User: How can a nanobody grip a site that combines an exposed strand edge with a helix carrying both acidic and basic side chains? The target is a BON domain-containing protein from a Chloroflexota bacterium.

Target sequence: MNEPIYNLQHQIQAAFMEDRDMKDYGIEVLDSNGIVTLRGTVPTQAIGDRAEAIVREMDGVTSVINELDVV

Starting nanobody: EVQLVESGGGLVQAGDSLRLSCTASGRIFSNAVFAWFRQAPGKEREFVSVIAWSDGITDYADSVRGRFSISADSAKNTVYLQMNSLKPEDTAVYYCAVNTGPKVTITRFSGTYDHWGQGTQVTVSS

This is the structural model for those sequences.
């Protein structure tokens, strides 16, 4: 039985691509053993909140550090 | 449920220091994350600083880094914001907020914080 893809960073980026409200904002995703850091800029507060919510709901994420800026 | 009360605001002159307090009533779990936000008249609410309750990880907005310091006193259920070298542009209502969700979330984004205080006014005159 094959295990699912284990690269949490890629799973998060795939989740961003699948989300109807997310566009490619160039968000940098860094994972250290389930501690996920988001860096970059987004156009609105709502987009930043959405990115954070997507990450918080993913299996394997234990902590989130959201360093996104709204520009 | 958690209630937050800010105190310590007031009128000061540029260059002065001021210490804000945010006291939480109710149970604070180890996964709590506290933040300060501020809102100046006619502007959107903006992030100031954040602290994770149990491990003390902090972050600051660039505009206050090096001047403001966030800390926590678990014995008093209180988070502090020490504000040094105050400037007129620091004038705002300062809000304390907390996020108590199951995953520790250190964030500059206000939507994650589920409990908010009523705010305390800080006015810095030049």
């Amino acid at each position: 039985m094959n295990e699912p893809i284990y690269n949490l960073q890629h799973q998060i980026q795939a989740a961003f691509m699948e989300d109807r409200d997310m566009k490619d904002y160039g968000i940098e995703v860094l994972d250290s053993n389930g501690i996920v850091t988001l860096r970059g800029t987004v156009p609105t507060q709502a987009i930043g909140d959405r990115a954070e919510a997507i990450v918080r709901e993913m299996d394997g994420v234990t902590s989130v550090i959201n360093e996104l800026d709204v520009v | 449920e958690v209630q937050l009360v800010e105190s310590g605001g007031g009128l000061v002159q540029a260059g002065d220091s001021l210490r804000l307090s945010c006291t939480a009533s109710g149970r604070i779990f180890s996964n709590a994350v506290f933040a300060w936000f501020r809102q100046a008249p006619g502007k959107e609410r903006e992030f100031v600083s954040v602290i994770a309750w149990s491990d003390g990880i902090t972050d600051y907005a660039d505009s206050v880094r090096g001047r403001f310091s966030i800390s926590a006193d678990s014995a008093k259920n209180t988070v502090y914001l020490q504000m040094n070298s105050l400037k007129p542009e620091d004038t705002a209502v300062y809000y304390c907020a907390v996020n108590t969700g199951p995953k520790v979330t250190i964030t500059r984004f206000s939507g994650t914080y589920d409990h908010w205080g009523q705010g305390t006014q800080v006015t810095v005159s030049s």

Reply: The strand offers backbone hydrogen bonds, while the helix presents mixed charges. The binder's CDR3 loop pairs with target V64 and N66 and lays side chains against target E52 and R56. All structures and binding changes here are computer predictions, not measurements. Numbering is sequential along each chain, not an antibody scheme. Edits are always to the binder, and residues numbered 99 and above belong to its CDR3.

User: What does K103S/S110A do?

Reply: It is expected to hurt badly. K103 hydrogen-bonds to the backbone of target R56, M58 and V61, while S110 only grazes target Q45. Serine probably lacks lysine's reach, though the edits are not separated. The mutant has no reliable binding pose, so this is inference.

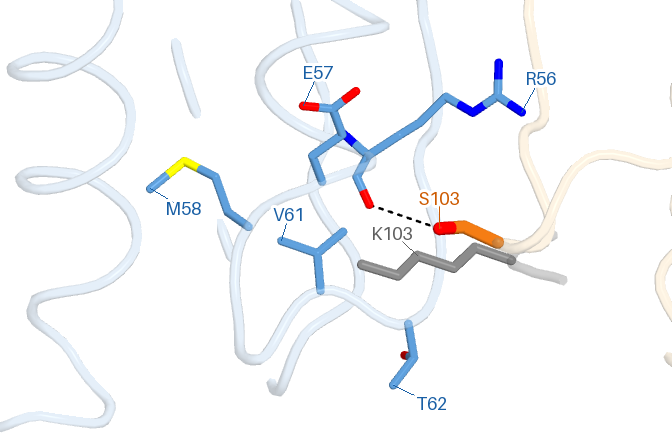
K103S near target R56, M58 and V61, with the old side chain gray, the new orange and target residues blue. Dashes in these pictures mark polar contacts in a single prediction; the text counts only contacts that most of the models share.

User: And T105E?

Reply: Affinity is expected to fall sharply, with no dependable pose. T105 rests against target E52, R56 and V64 and hydrogen-bonds to R56. Glutamate might pair with that arginine, but it also brings negative charge toward E52.

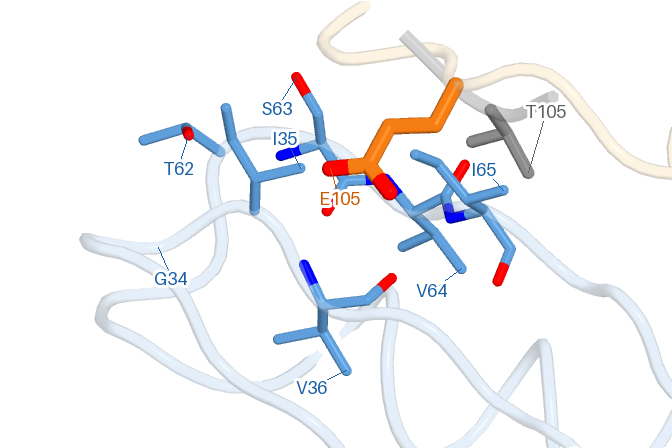
T105E overlaid on the earlier pose, near target S63, V64 and I65.

User: What about the shorter acid, T105D?

Reply: This too is expected to hurt greatly, and its placement is uncertain. Length alone seems not to be the problem: both acids add charge and remove threonine's branched shape.

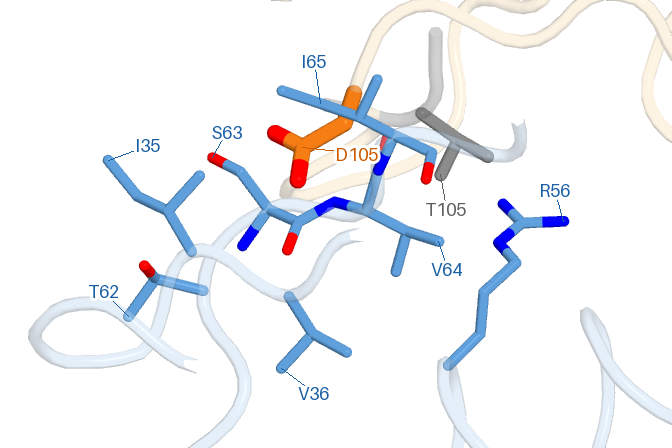
T105D overlaid on the earlier pose, near target R56 and V64.

User: How does N99Q/S110M fare?

Reply: It is expected to reduce affinity. N99 has no consistent target contact and S110 hardly meets target Q45, so the old contacts explain little, and the new ones cannot be placed.

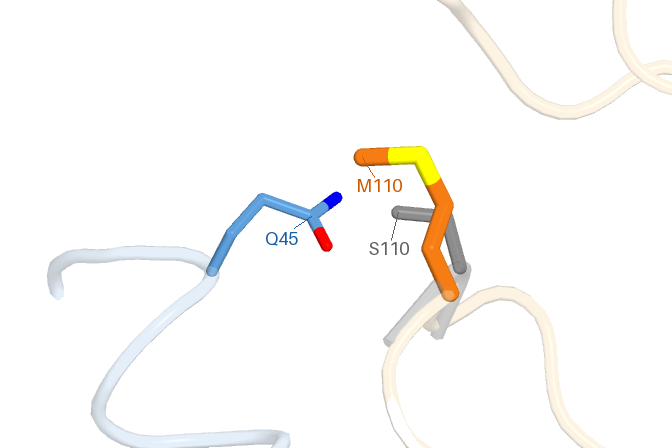
S110M beside target Q45.

User: What happens with K103R/I106L?

Reply: The pair is expected to hurt severely, leaving no trustworthy pose. I106 pairs its backbone with target V64 and N66 and touches target I65, which leucine could also do. Arginine's broad, flat tip may not fit among lysine's backbone partners, but neither edit is isolated.

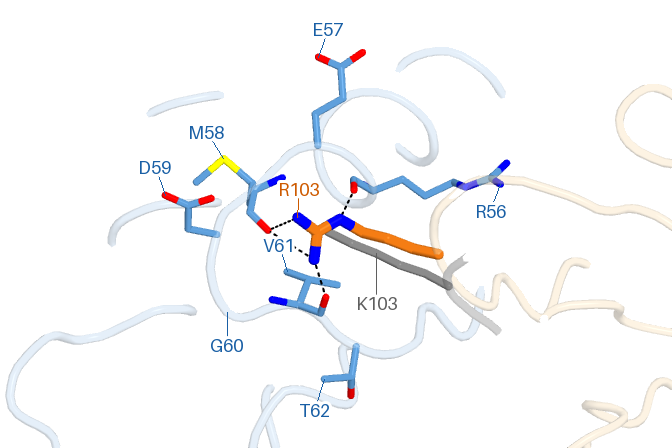
K103R near target R56, M58 and V61.

User: And N99E/T105W?

Reply: A large loss of affinity is expected. N99 has no regular partner, whereas tryptophan may crowd T105's space by target E52, R56 and V64. Without a settled pose, that remains a guess.

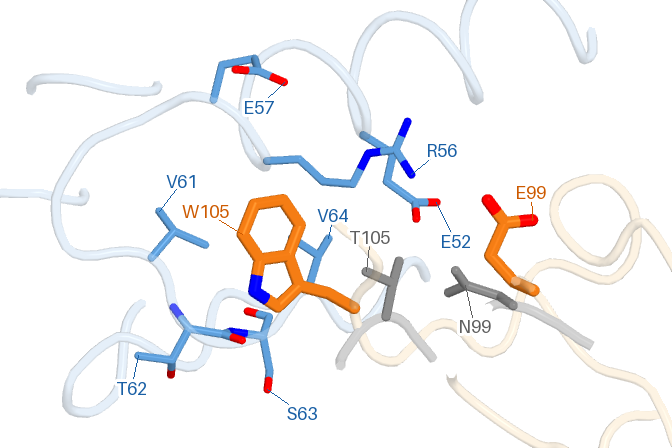
T105W and N99E, with target E52, R56 and V64.

User: What about T105V/G111S?

Reply: This is expected to help, and becomes the best design so far. Valine gives up the hydrogen bond to target R56 but keeps threonine's shape and packing, suggesting that fit matters more than the hydroxyl. S111 hydrogen-bonds to target D49, which glycine only brushed. Either edit could supply the gain.

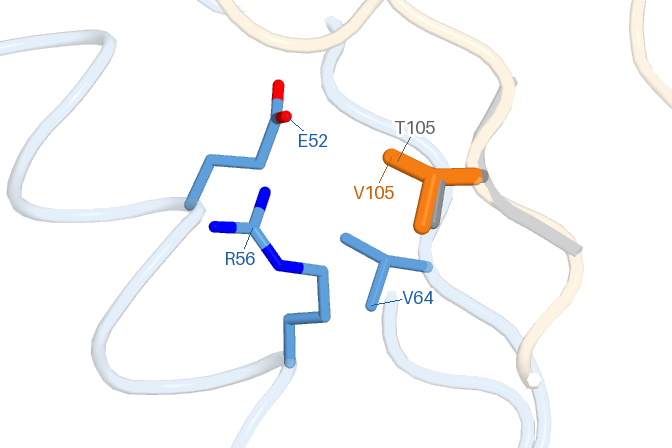
T105V against target E52, R56 and V64.

User: From there, V104T/V105Y/I106N/S111N?

Reply: It is expected to reduce affinity drastically, and no clear pose emerges. Three hydrophobic residues along the target strand become more polar, one much bulkier, and the partner of target D49 changes. Poorer packing is plausible, but blame cannot be assigned.

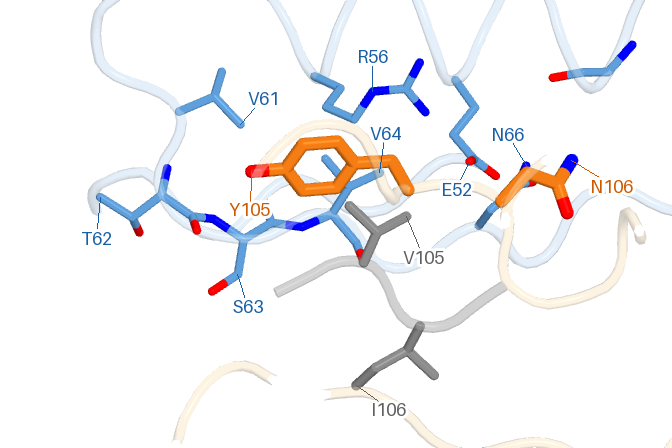
V105Y and I106N overlaid on the earlier pose, near target E52, R56, V64 and N66.

User: And K103R/T107A/F109I/S111N?

Reply: These are expected to hurt heavily, with the docking unresolved. Besides the changes at 103 and 111, alanine removes T107's hydrogen bonds to target E52 and N66. Isoleucine replaces the ring that spans target Q45, G48, L68 and V70. Any of these could matter.

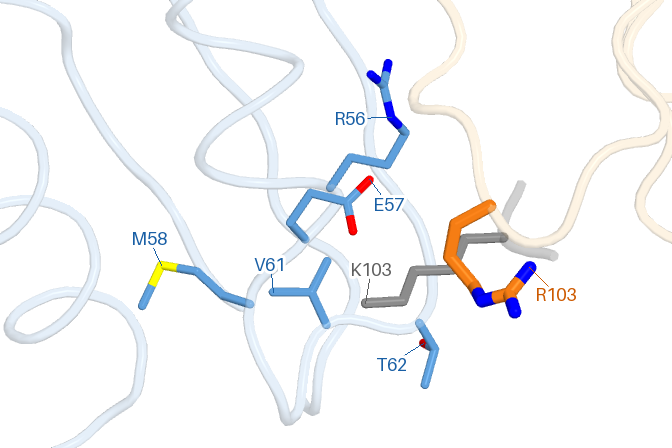
K103R overlaid on the earlier pose, near target R56, M58 and V61.

User: What does V104I/T112R do?

Reply: Affinity is expected to drop steeply. V104 pairs with target V64 and touches target S63, while T112 hydrogen-bonds to target E52. Both replacements are larger, but with no credible pose the contacts leave the loss unexplained.

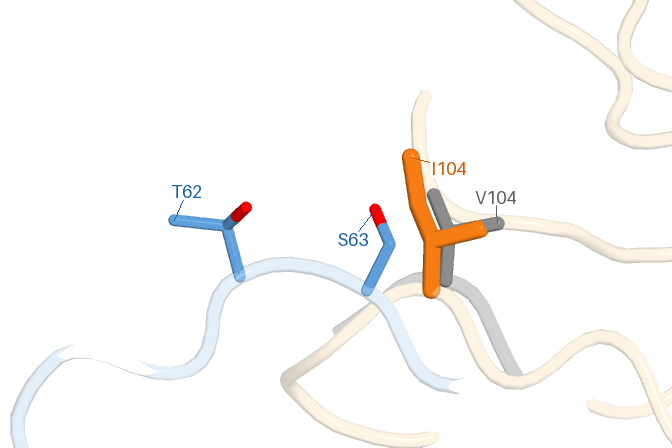
V104I beside target T62 and S63.

User: How about T107G/S111D?

Reply: It is expected to hurt a great deal, and the pose is undetermined. Glycine removes the hydroxyl serving target E52 and N66 and may loosen the loop. Aspartate probably repels target D49, serine's partner.

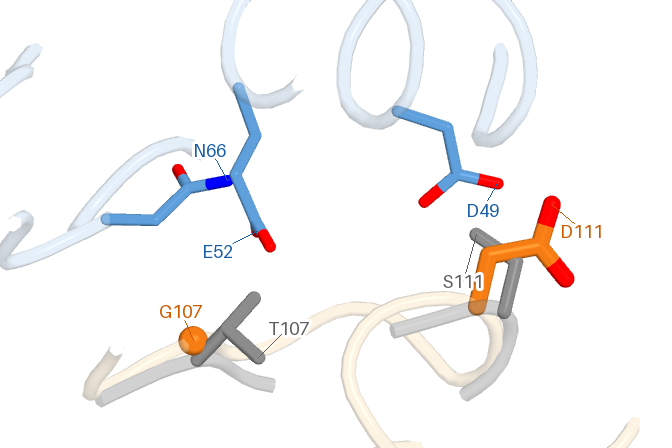
S111D and T107G near target D49, E52 and N66.

User: And P102D/V104I?

Reply: This pair is expected to enhance affinity and is the new best design so far. I104 keeps valine's contacts and adds a backbone hydrogen bond to target T62, while K103 regains packing against target R56. D102, like the proline, has no lasting contact, though removing proline may let the backbone extend its pairing.

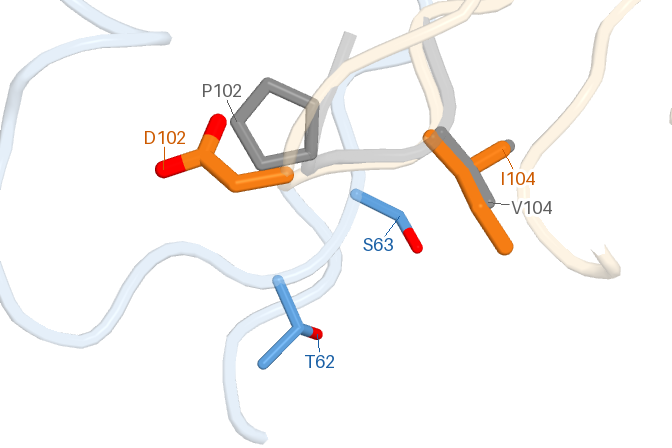
V104I and P102D, with target T62 and S63.

User: What about V33A/G101S/T107S/T112R?

Reply: The set is expected to help, so all four edits are carried forward. R112 replaces a hydrogen bond to target E52 with a salt bridge, despite lying near the positive target R56. That arginine gains a hydrogen bond from S101 and a salt bridge with D102. S107 bonds to target N66 instead of E52, and binder residue 33, in CDR1, stays out of contact. R108 loses its salt bridge to target D69.

V104I and T112R now coexist, although they fared poorly together earlier. Perhaps D102 offsets the nearby positive charge, but no mutant isolates that.

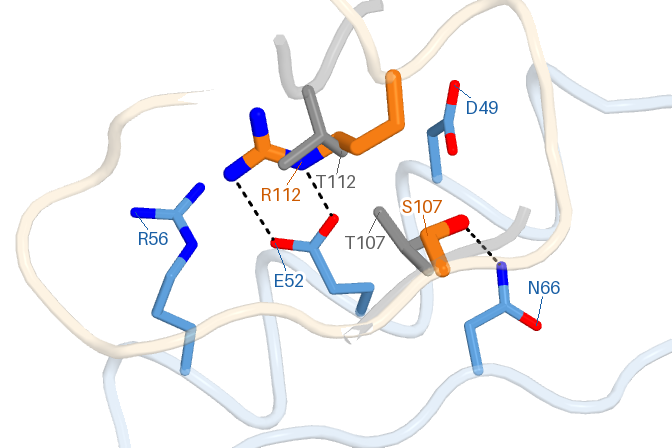
T112R and T107S near target D49, E52, R56 and N66.

User: Then S107A/S110A?

Reply: It is expected to reduce affinity greatly, with no firm pose. S107 hydrogen-bonds to target N66, and S110 by now bonds to target Q45. Losing both hydroxyls probably leaves this stretch less well anchored.

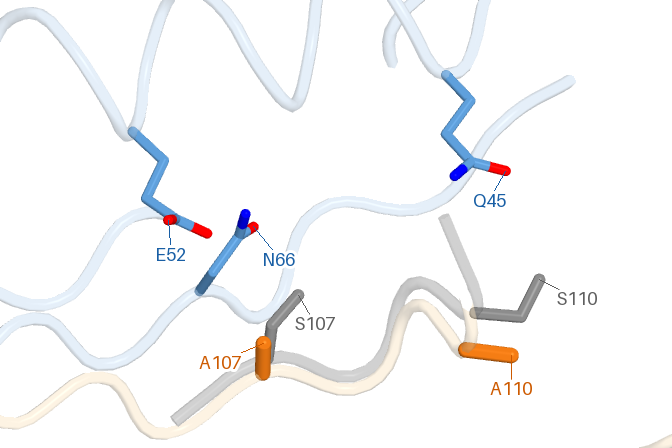
S107A and S110A near target Q45, E52 and N66.

User: And F109Y alone?

Reply: That one edit is expected to hurt badly. F109 nestles among target V42, Q45, G48, N66, L68 and V70. The mutant cannot be placed reliably, but this partly hydrophobic pocket may offer an added hydroxyl neither room nor a partner.

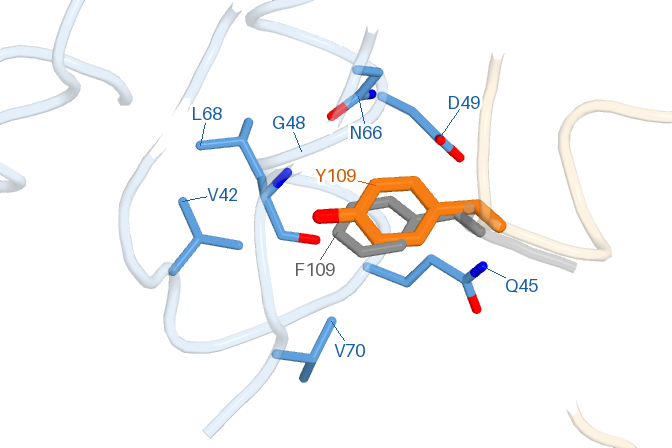
F109Y among target V42, Q45, G48, L68 and V70.

User: What does S101A/I106L do?

Reply: It is expected to leave affinity about unchanged, so the best design so far stands. Alanine loses the hydrogen bond to target R56. Leucine keeps isoleucine's backbone pairing and its contact with target I65, which binder D59 in CDR2 now touches too.

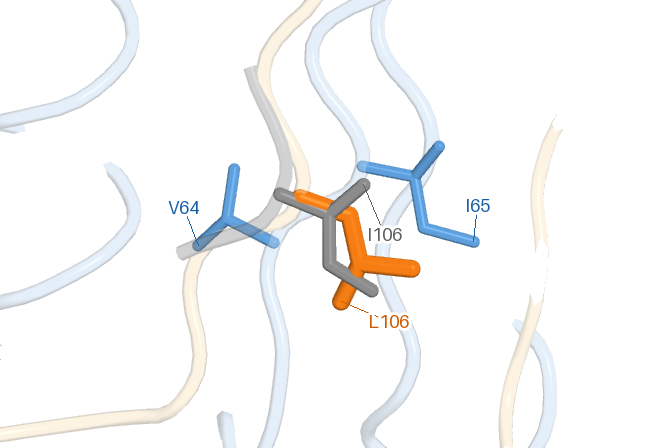
I106L beside target V64 and I65.

User: And I106L by itself?

Reply: Alone it is expected to enhance affinity, and it is kept. Its own contacts match isoleucine's, but neighbors shift: binder D59 meets target I65, K103 meets target T62 and V105 meets target R56, while S107 and F109 leave target N66. Leucine may seat the loop better. The comparison also suggests that S101A cancels this gain by removing a useful hydroxyl.

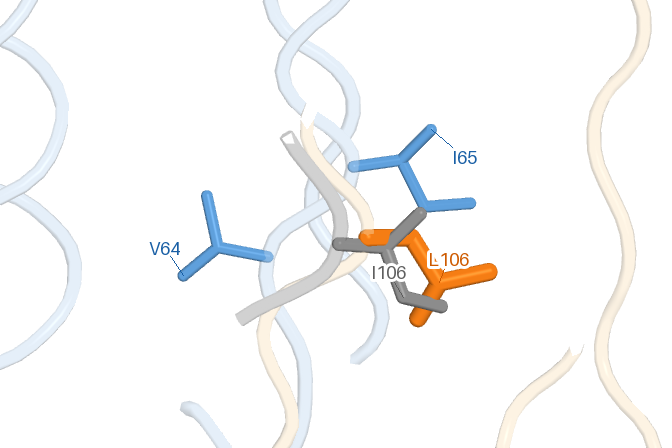
I106L against target V64 and I65.

User: What about I57Y/R112K?

Reply: A major loss of affinity is expected, without a convincing pose. Binder I57, in CDR2, leans on target I35, where tyrosine may be too bulky. Lysine keeps the charge but may not match R112's fit against target E52. Either could be responsible.

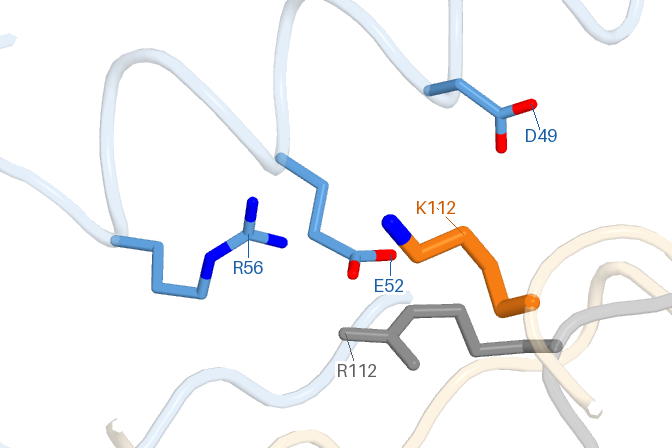
R112K near target D49, E52 and R56.

User: Which design is best overall?

Reply: The one carrying V33A/G101S/P102D/V104I/T105V/I106L/T107S/G111S/T112R. It is expected to bind far more strongly than the starting nanobody, and its modelled interface is well defined.

Final sequence: EVQLVESGGGLVQAGDSLRLSCTASGRIFSNAAFAWFRQAPGKEREFVSVIAWSDGITDYADSVRGRFSISADSAKNTVYLQMNSLKPEDTAVYYCAVNTSDKIVLSRFSSRYDHWGQGTQVTVSS

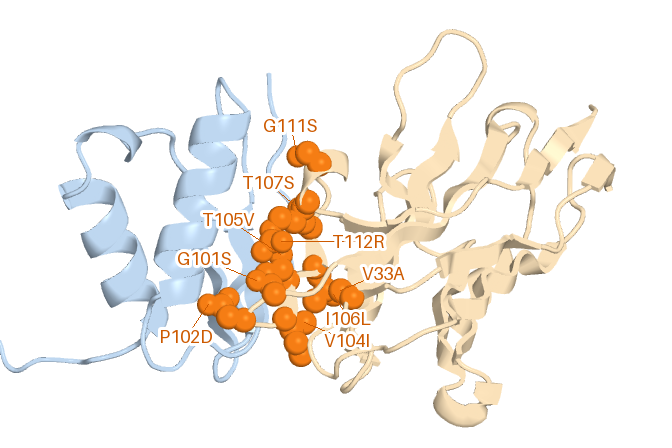
The whole final complex, with the target pale blue, the binder pale orange and side chains that differ from the start as orange spheres.

User: So what does this target want from a binder?

Reply: The predictions favor a CDR3 that pairs its backbone with target T62, V64 and N66. Along it they favor aliphatic I104 and L106, with a small, branched, uncharged residue at 105. K103 reaches the target backbone at R56 and V61, and F109 fills the pocket by target L68 and V70.

Around this core, they favor complementary charges, D102 for target R56 and R112 for target E52, though neither is tested alone. Small hydroxyl-bearing residues appear to suit 101, 107, 110 and 111.

They clearly disfavor acids at 105 and tyrosine at 109. On weaker evidence from combined edits, they also argue against aromatics at 105, replacing K103, stripping the hydroxyl from 107 and placing an acid at 111 near target D49.